The target is a DUF493 domain-containing protein from Flavobacteriaceae. Its site spans a helical face, several strands and the neighbouring loops, and the binder is a nanobody.

Target sequence: MLLFCLEMDKKTEEFYIRLKEELSTTSVWPSEYLYKFIVPTSPKKIEEVENAFDNIGAVIQTKQSKNAKYTSVSINVMMESPEHVIEKYIEVSSIEGIISL

Starting nanobody: QVQLVESGGGLVQAGGSLRLSCAASGFTLGDYATAWFRRAPGKEREFVAAIARILGTTYYADSVKGRFTISRDHAKNTVSLQMNSLRPEDTAVYYCAAGPAFLDYTPDDDFYDYWGQGTRVTVSA

Modelled complex:
């Protein structure tokens, strides 16, 4: 968590600390991890999410909401550690309108 | 095939209680946020409660806070909604849904991937 404490608010930092602790105690690492992101439907935003997972063997599926306003991006990928999981959440957090699930 | 099946609906007097259950098959509920929605006659579907994927944080619509409790049983692959102090305005078809909402919740039903067929709850005066 130290890597992001200067650039994010305290509530977000505390949430990632709790998430790291939970992942460390409930899983053995390396482990397959499922990310789910929601972005406003945009080829650019979808590509930005996908690019964060380039070259690490991720399996990515997308699905639009029924009115096509939003796209769900599901990513199944082998992660080395809880720290790696959190690094990806942080990497994509700057995408405008993204919801990290 | 992926399925969500709700049960536990029925007729109850105001002030009474019901427990709804949602069973998942074909996938693990623990990999998703799960939620309850409801649709009253002539109204749009509205959010009732959700439980987040990893941390298990619970969220409630203001109209049900303090009366309803969402819970999850990983061993049974089920999520439940305990409904206490029921009122006639709680009368609706209740739907179980699963989708991606664990860092924050969403009351928007467009973001849930899987849906049950619903179970009817009628609360008589």
């Amino acid at each position: 968590m130290l890597l992001f404490c200067l650039e994010m608010d305290k509530k977000t930092e505390e949430f990632y600390i709790r998430l790291k602790e939970e992942l460390s105690t409930t899983s053995v690492w390396p482990s397959e991890y499922l990310y789910k992101f929601i972005v406003p439907t945009s080829p650019k935003k979808i590509e930005e999410v996908e690019n964060a997972f380039d070259n690490i063997g991720a399996v990515i599926q997308t699905k639009q909401s029924k009115n096509a306003k939003y796209t769900s991006v599901s990513i199944n990928v082998m992660m080395e550690s809880p720290e790696h999981v959190i690094e990806k959440y942080i990497e994509v957090s700057s995408i405008e309108g993204i919801i990290s699930l | 095939q992926v399925q969500l099946v709700e049960s536990g609906g029925g007729l109850v007097q105001a002030g009474g209680s019901l427990r709804l259950s949602c069973a998942a098959s074909g996938f693990t509920l623990g990999d998703y946020a799960t939620a309850w929605f409801r649709r009253a006659p002539g109204k749009e579907r509205e959010f009732v409660a959700a439980i987040a994927r990893i941390l298990g944080t619970t969220y409630y619509a203001d109209s049900v806070k303090g009366r309803f409790t969402i819970s999850r049983d990983h061993a049974k692959n089920t999520v439940s909604l305990q409904m206490n102090s029921l009122r006639p305005e709680d009368t609706a078809v209740y739907y179980c849904a699963a989708g991606p909402a664990f860092l924050d919740y969403t009351p928007d039903d467009d973001f849930y991937d899987y849906w049950g067929q619903g179970t009817r709850v009628t609360v008589s005066a």

Numbering is sequential along each chain, with no antibody scheme. Nothing here has been measured: structures and outcomes alike are computed predictions. Each design is built on the current lead and compared with it. That is initially the starting nanobody, which has no reliable placement on the target.

Following I54D in CDR2 and F102M in CDR3, the complex shows impaired predicted binding. One substitution trades a hydrophobic side chain for a charge, the other a ring for a flexible chain. Neither version docks convincingly, so contacts cannot explain the loss.

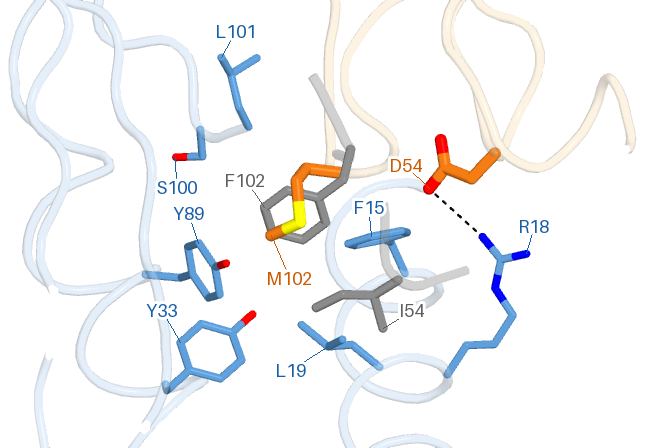
F102M and I54D, with old side chains in gray, new ones in orange and target residues, including Phe15, Leu19 and Tyr33, in blue. These views use one predicted model apiece and draw its polar contacts as dashes; the text follows the consensus of the predictions, so the two can differ.

As far as predicted binding goes, L55V in CDR2 with F111L in CDR3 is detrimental. Both shrink hydrophobic side chains, but with the placement still uncertain I cannot blame either.

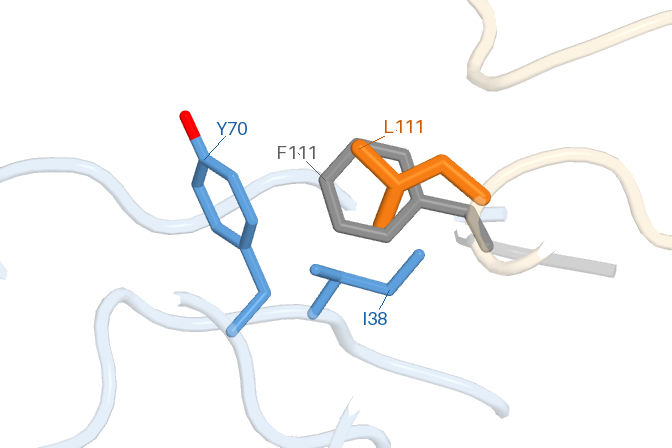
F111L beside target Ile38 and Tyr70.

When L55E and D109L are modelled, the complex is destabilized. CDR2 gains a negative charge and CDR3 loses one. Again there is no trustworthy interface to read, and the starting nanobody remains the current lead.

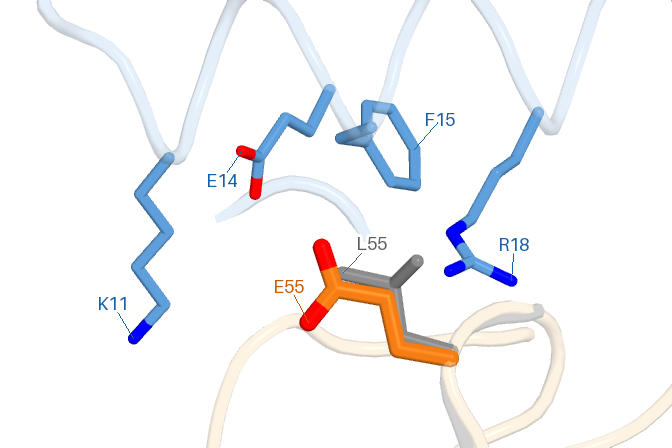
L55E near target Lys11, Glu14, Phe15 and Arg18, with the old binder laid onto the new pose.

The F102N and D104S mutant looks like an improvement in the prediction, and becomes the current lead. The nanobody now settles into a definite position. Its Asn102 hydrogen-bonds to target Tyr33 and the Leu34 backbone, and pairs its own backbone with that of target Leu101. Binder Ser104 hydrogen-bonds to the backbone of target Ser100. Small, neutral polar groups plausibly suit this exposed main chain, though the substitutions cannot be credited separately.

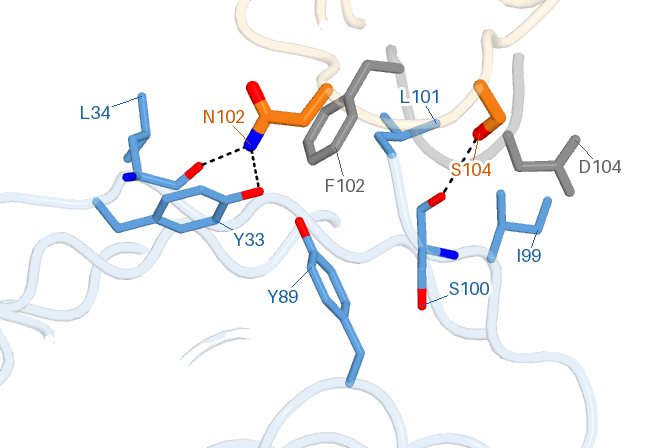
F102N and D104S among target Tyr33, Leu34, Ser100 and Leu101, with the old binder superposed on the new pose.

In the S104H and D110W variant, the binder's predicted hold is weaker. His104 gives up the hydrogen bond to target Ser100 and only grazes the surface. Trp110 lies against target Gln64, Ser65 and Ser72, but loses the aspartate's salt bridge to Lys66 and its bond to that residue's backbone. Added bulk seems a poor exchange for these polar contacts.

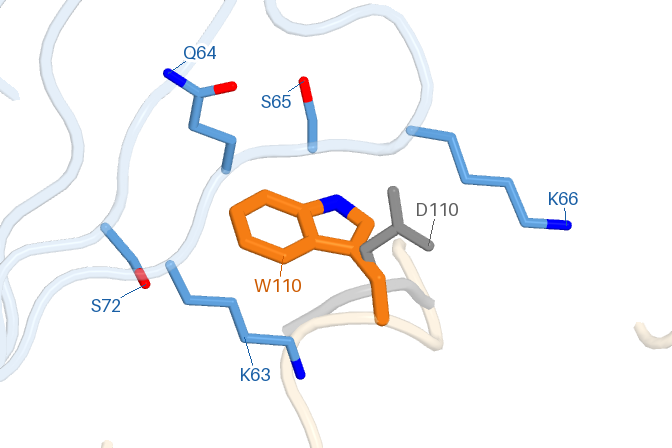
D110W with target Lys63, Gln64, Ser65, Lys66 and Ser72.

The R53M and N102L variant is predicted to bind far worse. The defined docking disappears. Binder Arg53 has no consistent partner in the current lead, whereas a leucine side chain cannot reproduce Asn102's hydrogen bonds. I suspect position 102, but this pair does not isolate it.

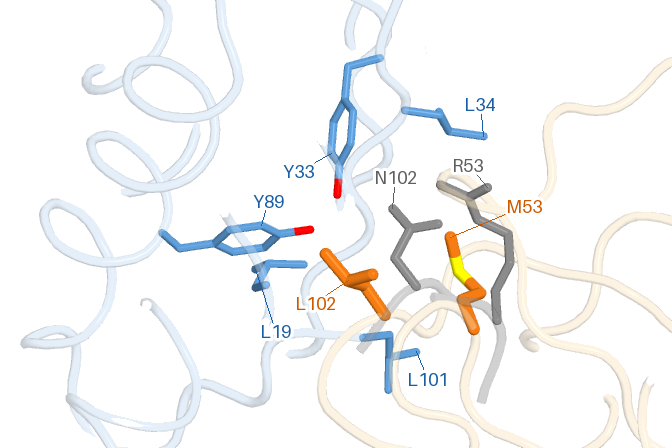
N102L and R53M with target Leu19, Tyr33, Leu34, Tyr89 and Leu101.

Following D113W, the complex shows impaired binding in the model. Aspartate and tryptophan alike only brush target Lys36 from this CDR3 position, so the contacts do not explain it. Losing a negative charge near the lysine may matter.

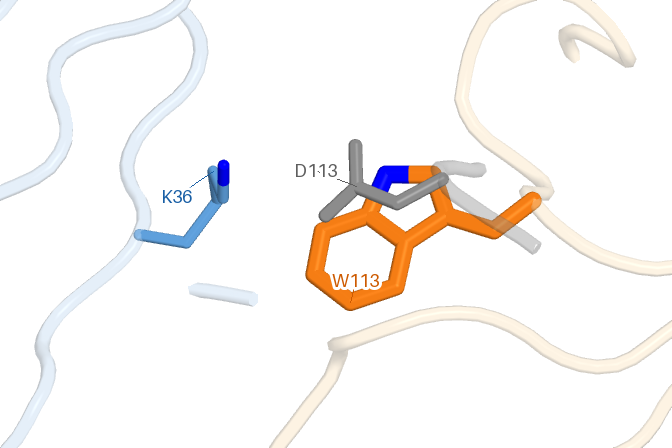
D113W beside target Lys36.

For predicted binding, L55G is detrimental. Binder Leu55 rests on the target's helical face, against Phe15, Arg18 and Glu22, while glycine scarcely reaches Glu22. The leucine probably helps by covering the aromatic ring and the aliphatic stems of the charged residues.

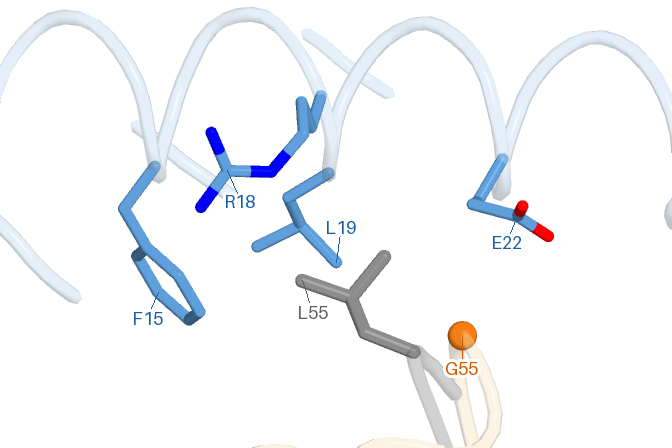
L55G facing target Phe15, Arg18, Leu19 and Glu22.

When D108L is modelled, the complex is stabilized, and the substitution is carried forward. The CDR3 aspartate hardly meets target Ser65, whereas leucine packs against Tyr70, and binder Phe111 gains contact with target Gln64. Giving the tyrosine ring a packing partner is the likely benefit.

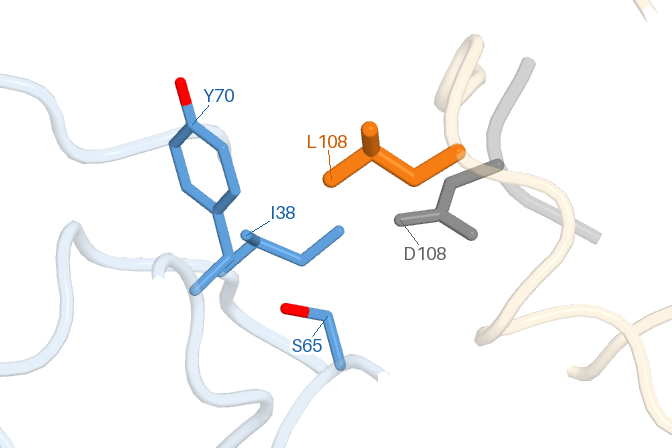
D108L with target Ile38, Ser65 and Tyr70.

Honestly, the D110E mutant looks like a wash in the prediction, so the current lead keeps Asp110. Glutamate still touches target Ser65 and bonds to the Lys66 backbone. The backbone bond to target Lys63 goes, as do the salt bridges from binder positions 109 and 110 to Lys66, suggesting that these are not indispensable.

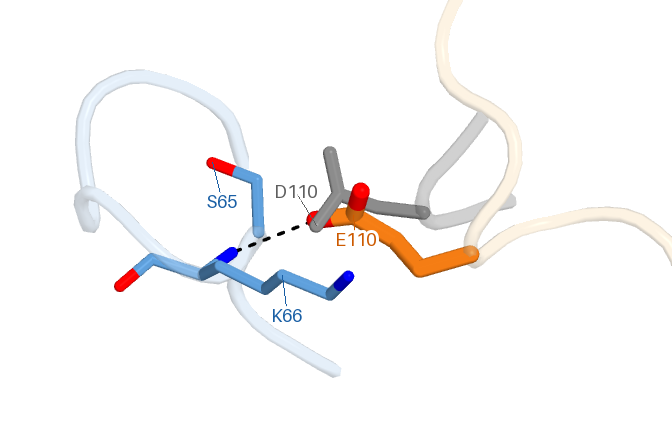
D110E beside target Ser65 and Lys66.

In the F111L variant, the modelled hold on the target is weaker. Binder Phe111 spreads across target Ile38, Gln64, Ser65, Tyr70 and Ser72, while leucine retains only Ile38 and Ser72. Neighbouring Asp110 also loses its salt bridge to target Lys66. This patch seems to need the breadth of the ring.

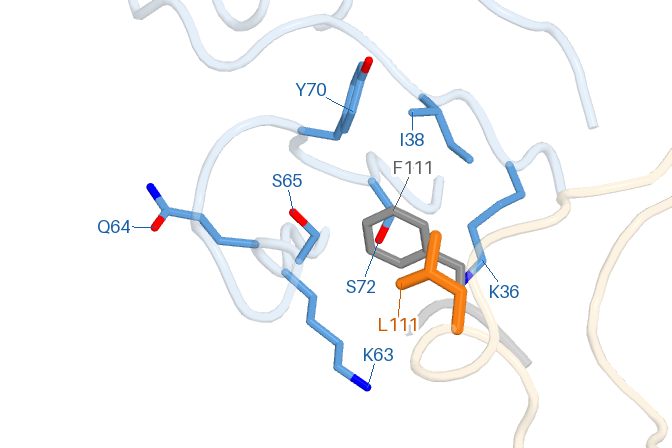
F111L among target residues including Ile38, Gln64, Ser65, Tyr70 and Ser72.

With L108I and F111W together, the nanobody is expected to bind worse. Ile108 still meets target Tyr70, while Trp111 keeps most of the phenylalanine's partners, exchanging Tyr70 for Lys63. However, binder Thr106 leaves target Ile38, and binder Asp109 loses its salt bridge to target Lys66. The larger ring or the branched isoleucine may be shifting CDR3.

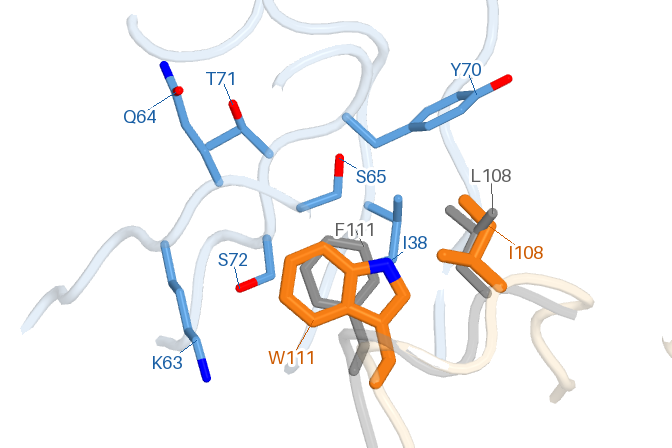
F111W and L108I with target residues including Ile38, Lys63, Tyr70 and Ser72.

Following I54L, the complex shows improved predicted binding, making this design the current lead. Isoleucine contacts target Leu19 and Glu22, and leucine only Leu19, so the contacts offer no obvious reason. Moving the branch away from the backbone may let CDR2 sit more comfortably on the helix.

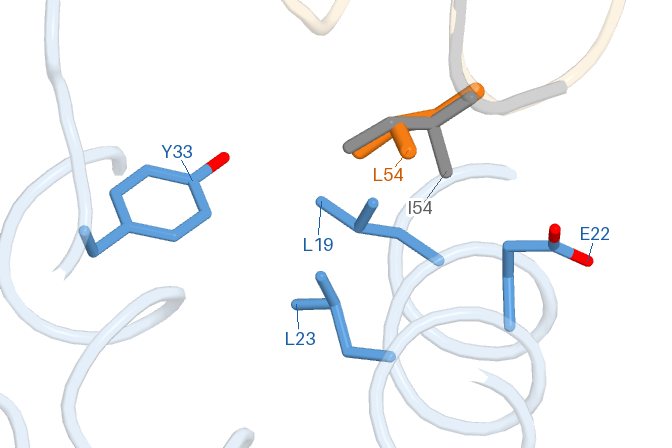
I54L near target Leu19, Glu22, Leu23 and Tyr33.

As far as computed binding goes, F111H is detrimental. Like leucine, histidine holds only target Ile38 and Ser72, letting go of Lys63, Gln64, Ser65 and Tyr70. Binder Asp110 again loses its salt bridge. Aromaticity alone appears insufficient when the ring is smaller and more polar.

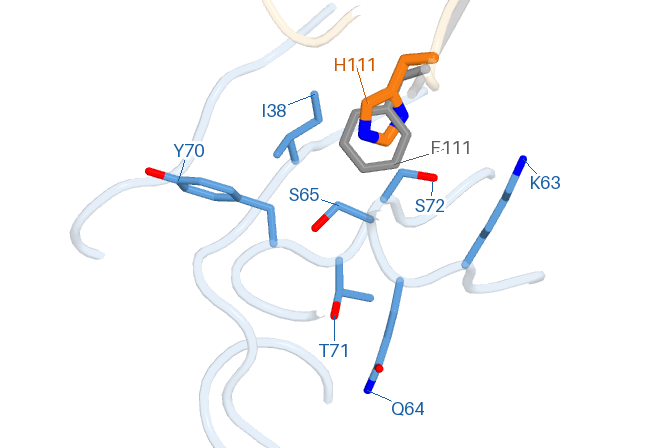
F111H among target residues including Ile38, Gln64, Tyr70 and Ser72.

When L55G and N102F are modelled together, the complex is greatly destabilized. Gly55 abandons the leucine's packing on the helix, and Phe102 loses the hydrogen bonds to target Tyr33 and Leu34, merely skimming Leu101. Binder Arg53 picks up a salt bridge with target Glu22, and binder Leu54 reaches target Phe15 and Arg18, without compensating. L55G alone costs less on an earlier lead, so both substitutions probably contribute.

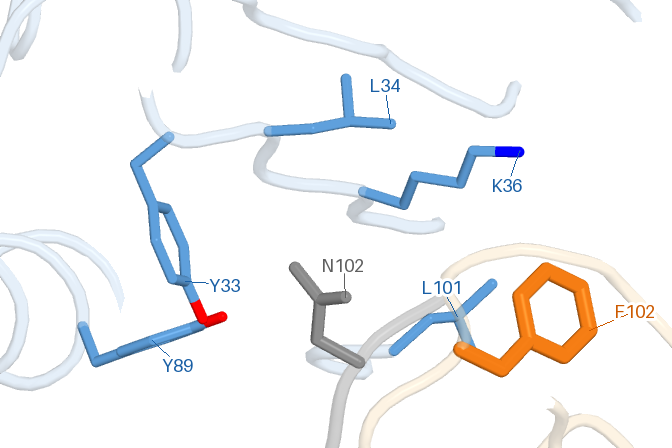
N102F with target Tyr33, Leu34, Lys36, Tyr89 and Leu101.

The T106V mutant looks like a large step backward in the model. In CDR3, Thr106 touches target Ile38 and Leu101. Valine keeps only Leu101, and binder Phe111 loses target Lys63. The side chains are nearly the same shape, so the hydroxyl may support the loop's conformation, although the contacts alone hardly explain so large a loss.

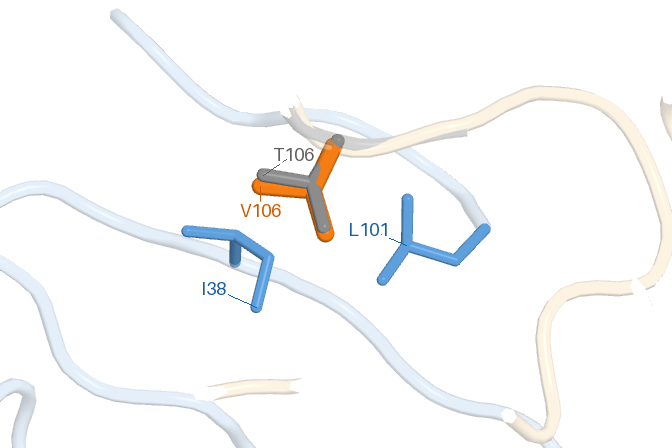
T106V beside target Ile38 and Leu101.

In the G99L variant, the binder's predicted hold is much stronger, and the substitution joins the current lead. Glycine makes no lasting contact from this CDR3 position, whereas leucine lies against target Lys36, presumably along its aliphatic stem. Binder Ser104 gains packing with target Leu101, although binder Asn102 loses its hydrogen bond to target Tyr33. Replacing glycine may also stiffen the loop.

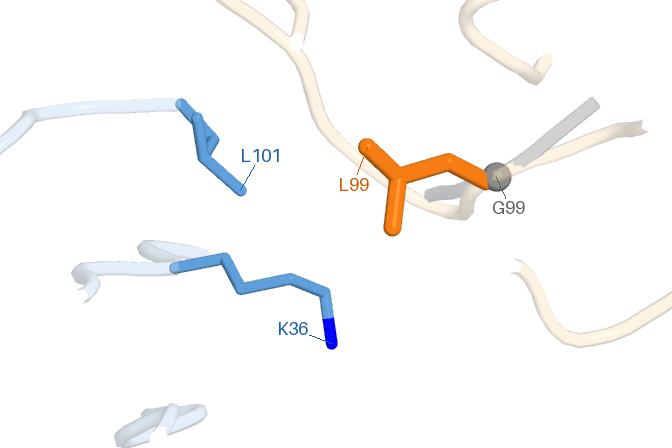
G99L with target Lys36 and Leu101.

The L108R variant is predicted to bind about the same, so Leu108 stays. Arginine also rests on target Tyr70, suggesting that its long side chain can supply similar packing despite the charge.

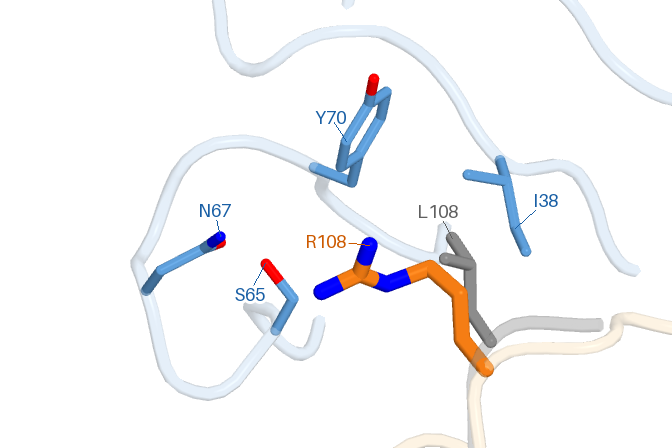
L108R near target Ile38, Ser65, Asn67 and Tyr70.

The best design overall carries I54L, G99L, F102N, D104S and D108L. It ranks far above the starting nanobody, and its interface is confidently predicted.

Final sequence: QVQLVESGGGLVQAGGSLRLSCAASGFTLGDYATAWFRRAPGKEREFVAAIARLLGTTYYADSVKGRFTISRDHAKNTVSLQMNSLRPEDTAVYYCAALPANLSYTPLDDFYDYWGQGTRVTVSA

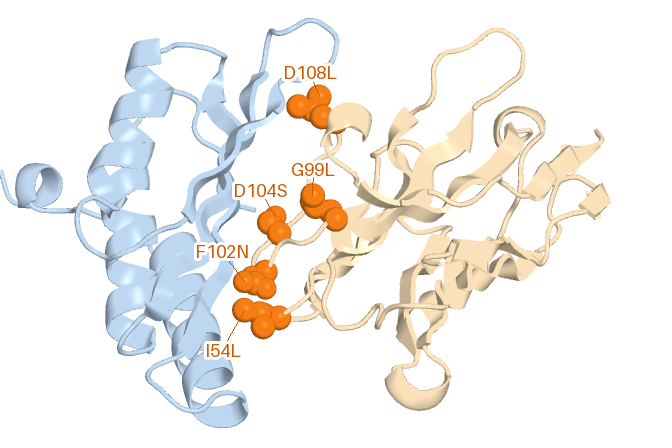
The whole final complex, with the target in pale blue, the binder in pale orange and side chains that differ from the start as orange spheres.

Against this target, the predictions favor a binder whose CDR3 carries most of the interface while CDR2 leucines at 54 and 55 face the helix. Binder Leu103, never varied here, adds packing against target Phe15, Leu19, Tyr89 and Leu101. Leucine is favored at binder position 99 to cover target Lys36, and phenylalanine at 111 to span the patch from target Ile38 to Ser72. Position 108 accepts leucine or arginine against target Tyr70.

The favored polar residues on the binder are asparagine at 102, bonded to the target's Leu34 backbone, threonine at 106, and an acidic side chain at 110 beside target Lys66. Serine suits 104, though it is only ever changed alongside another position. The predictions argue against stripping the side chain from 55, putting valine at 106 or tryptophan at 113, and shrinking Phe111. With less certainty, because the evidence comes from paired substitutions, they also disfavor hydrophobic residues at 102 and extra bulk at 104, 110 and 111.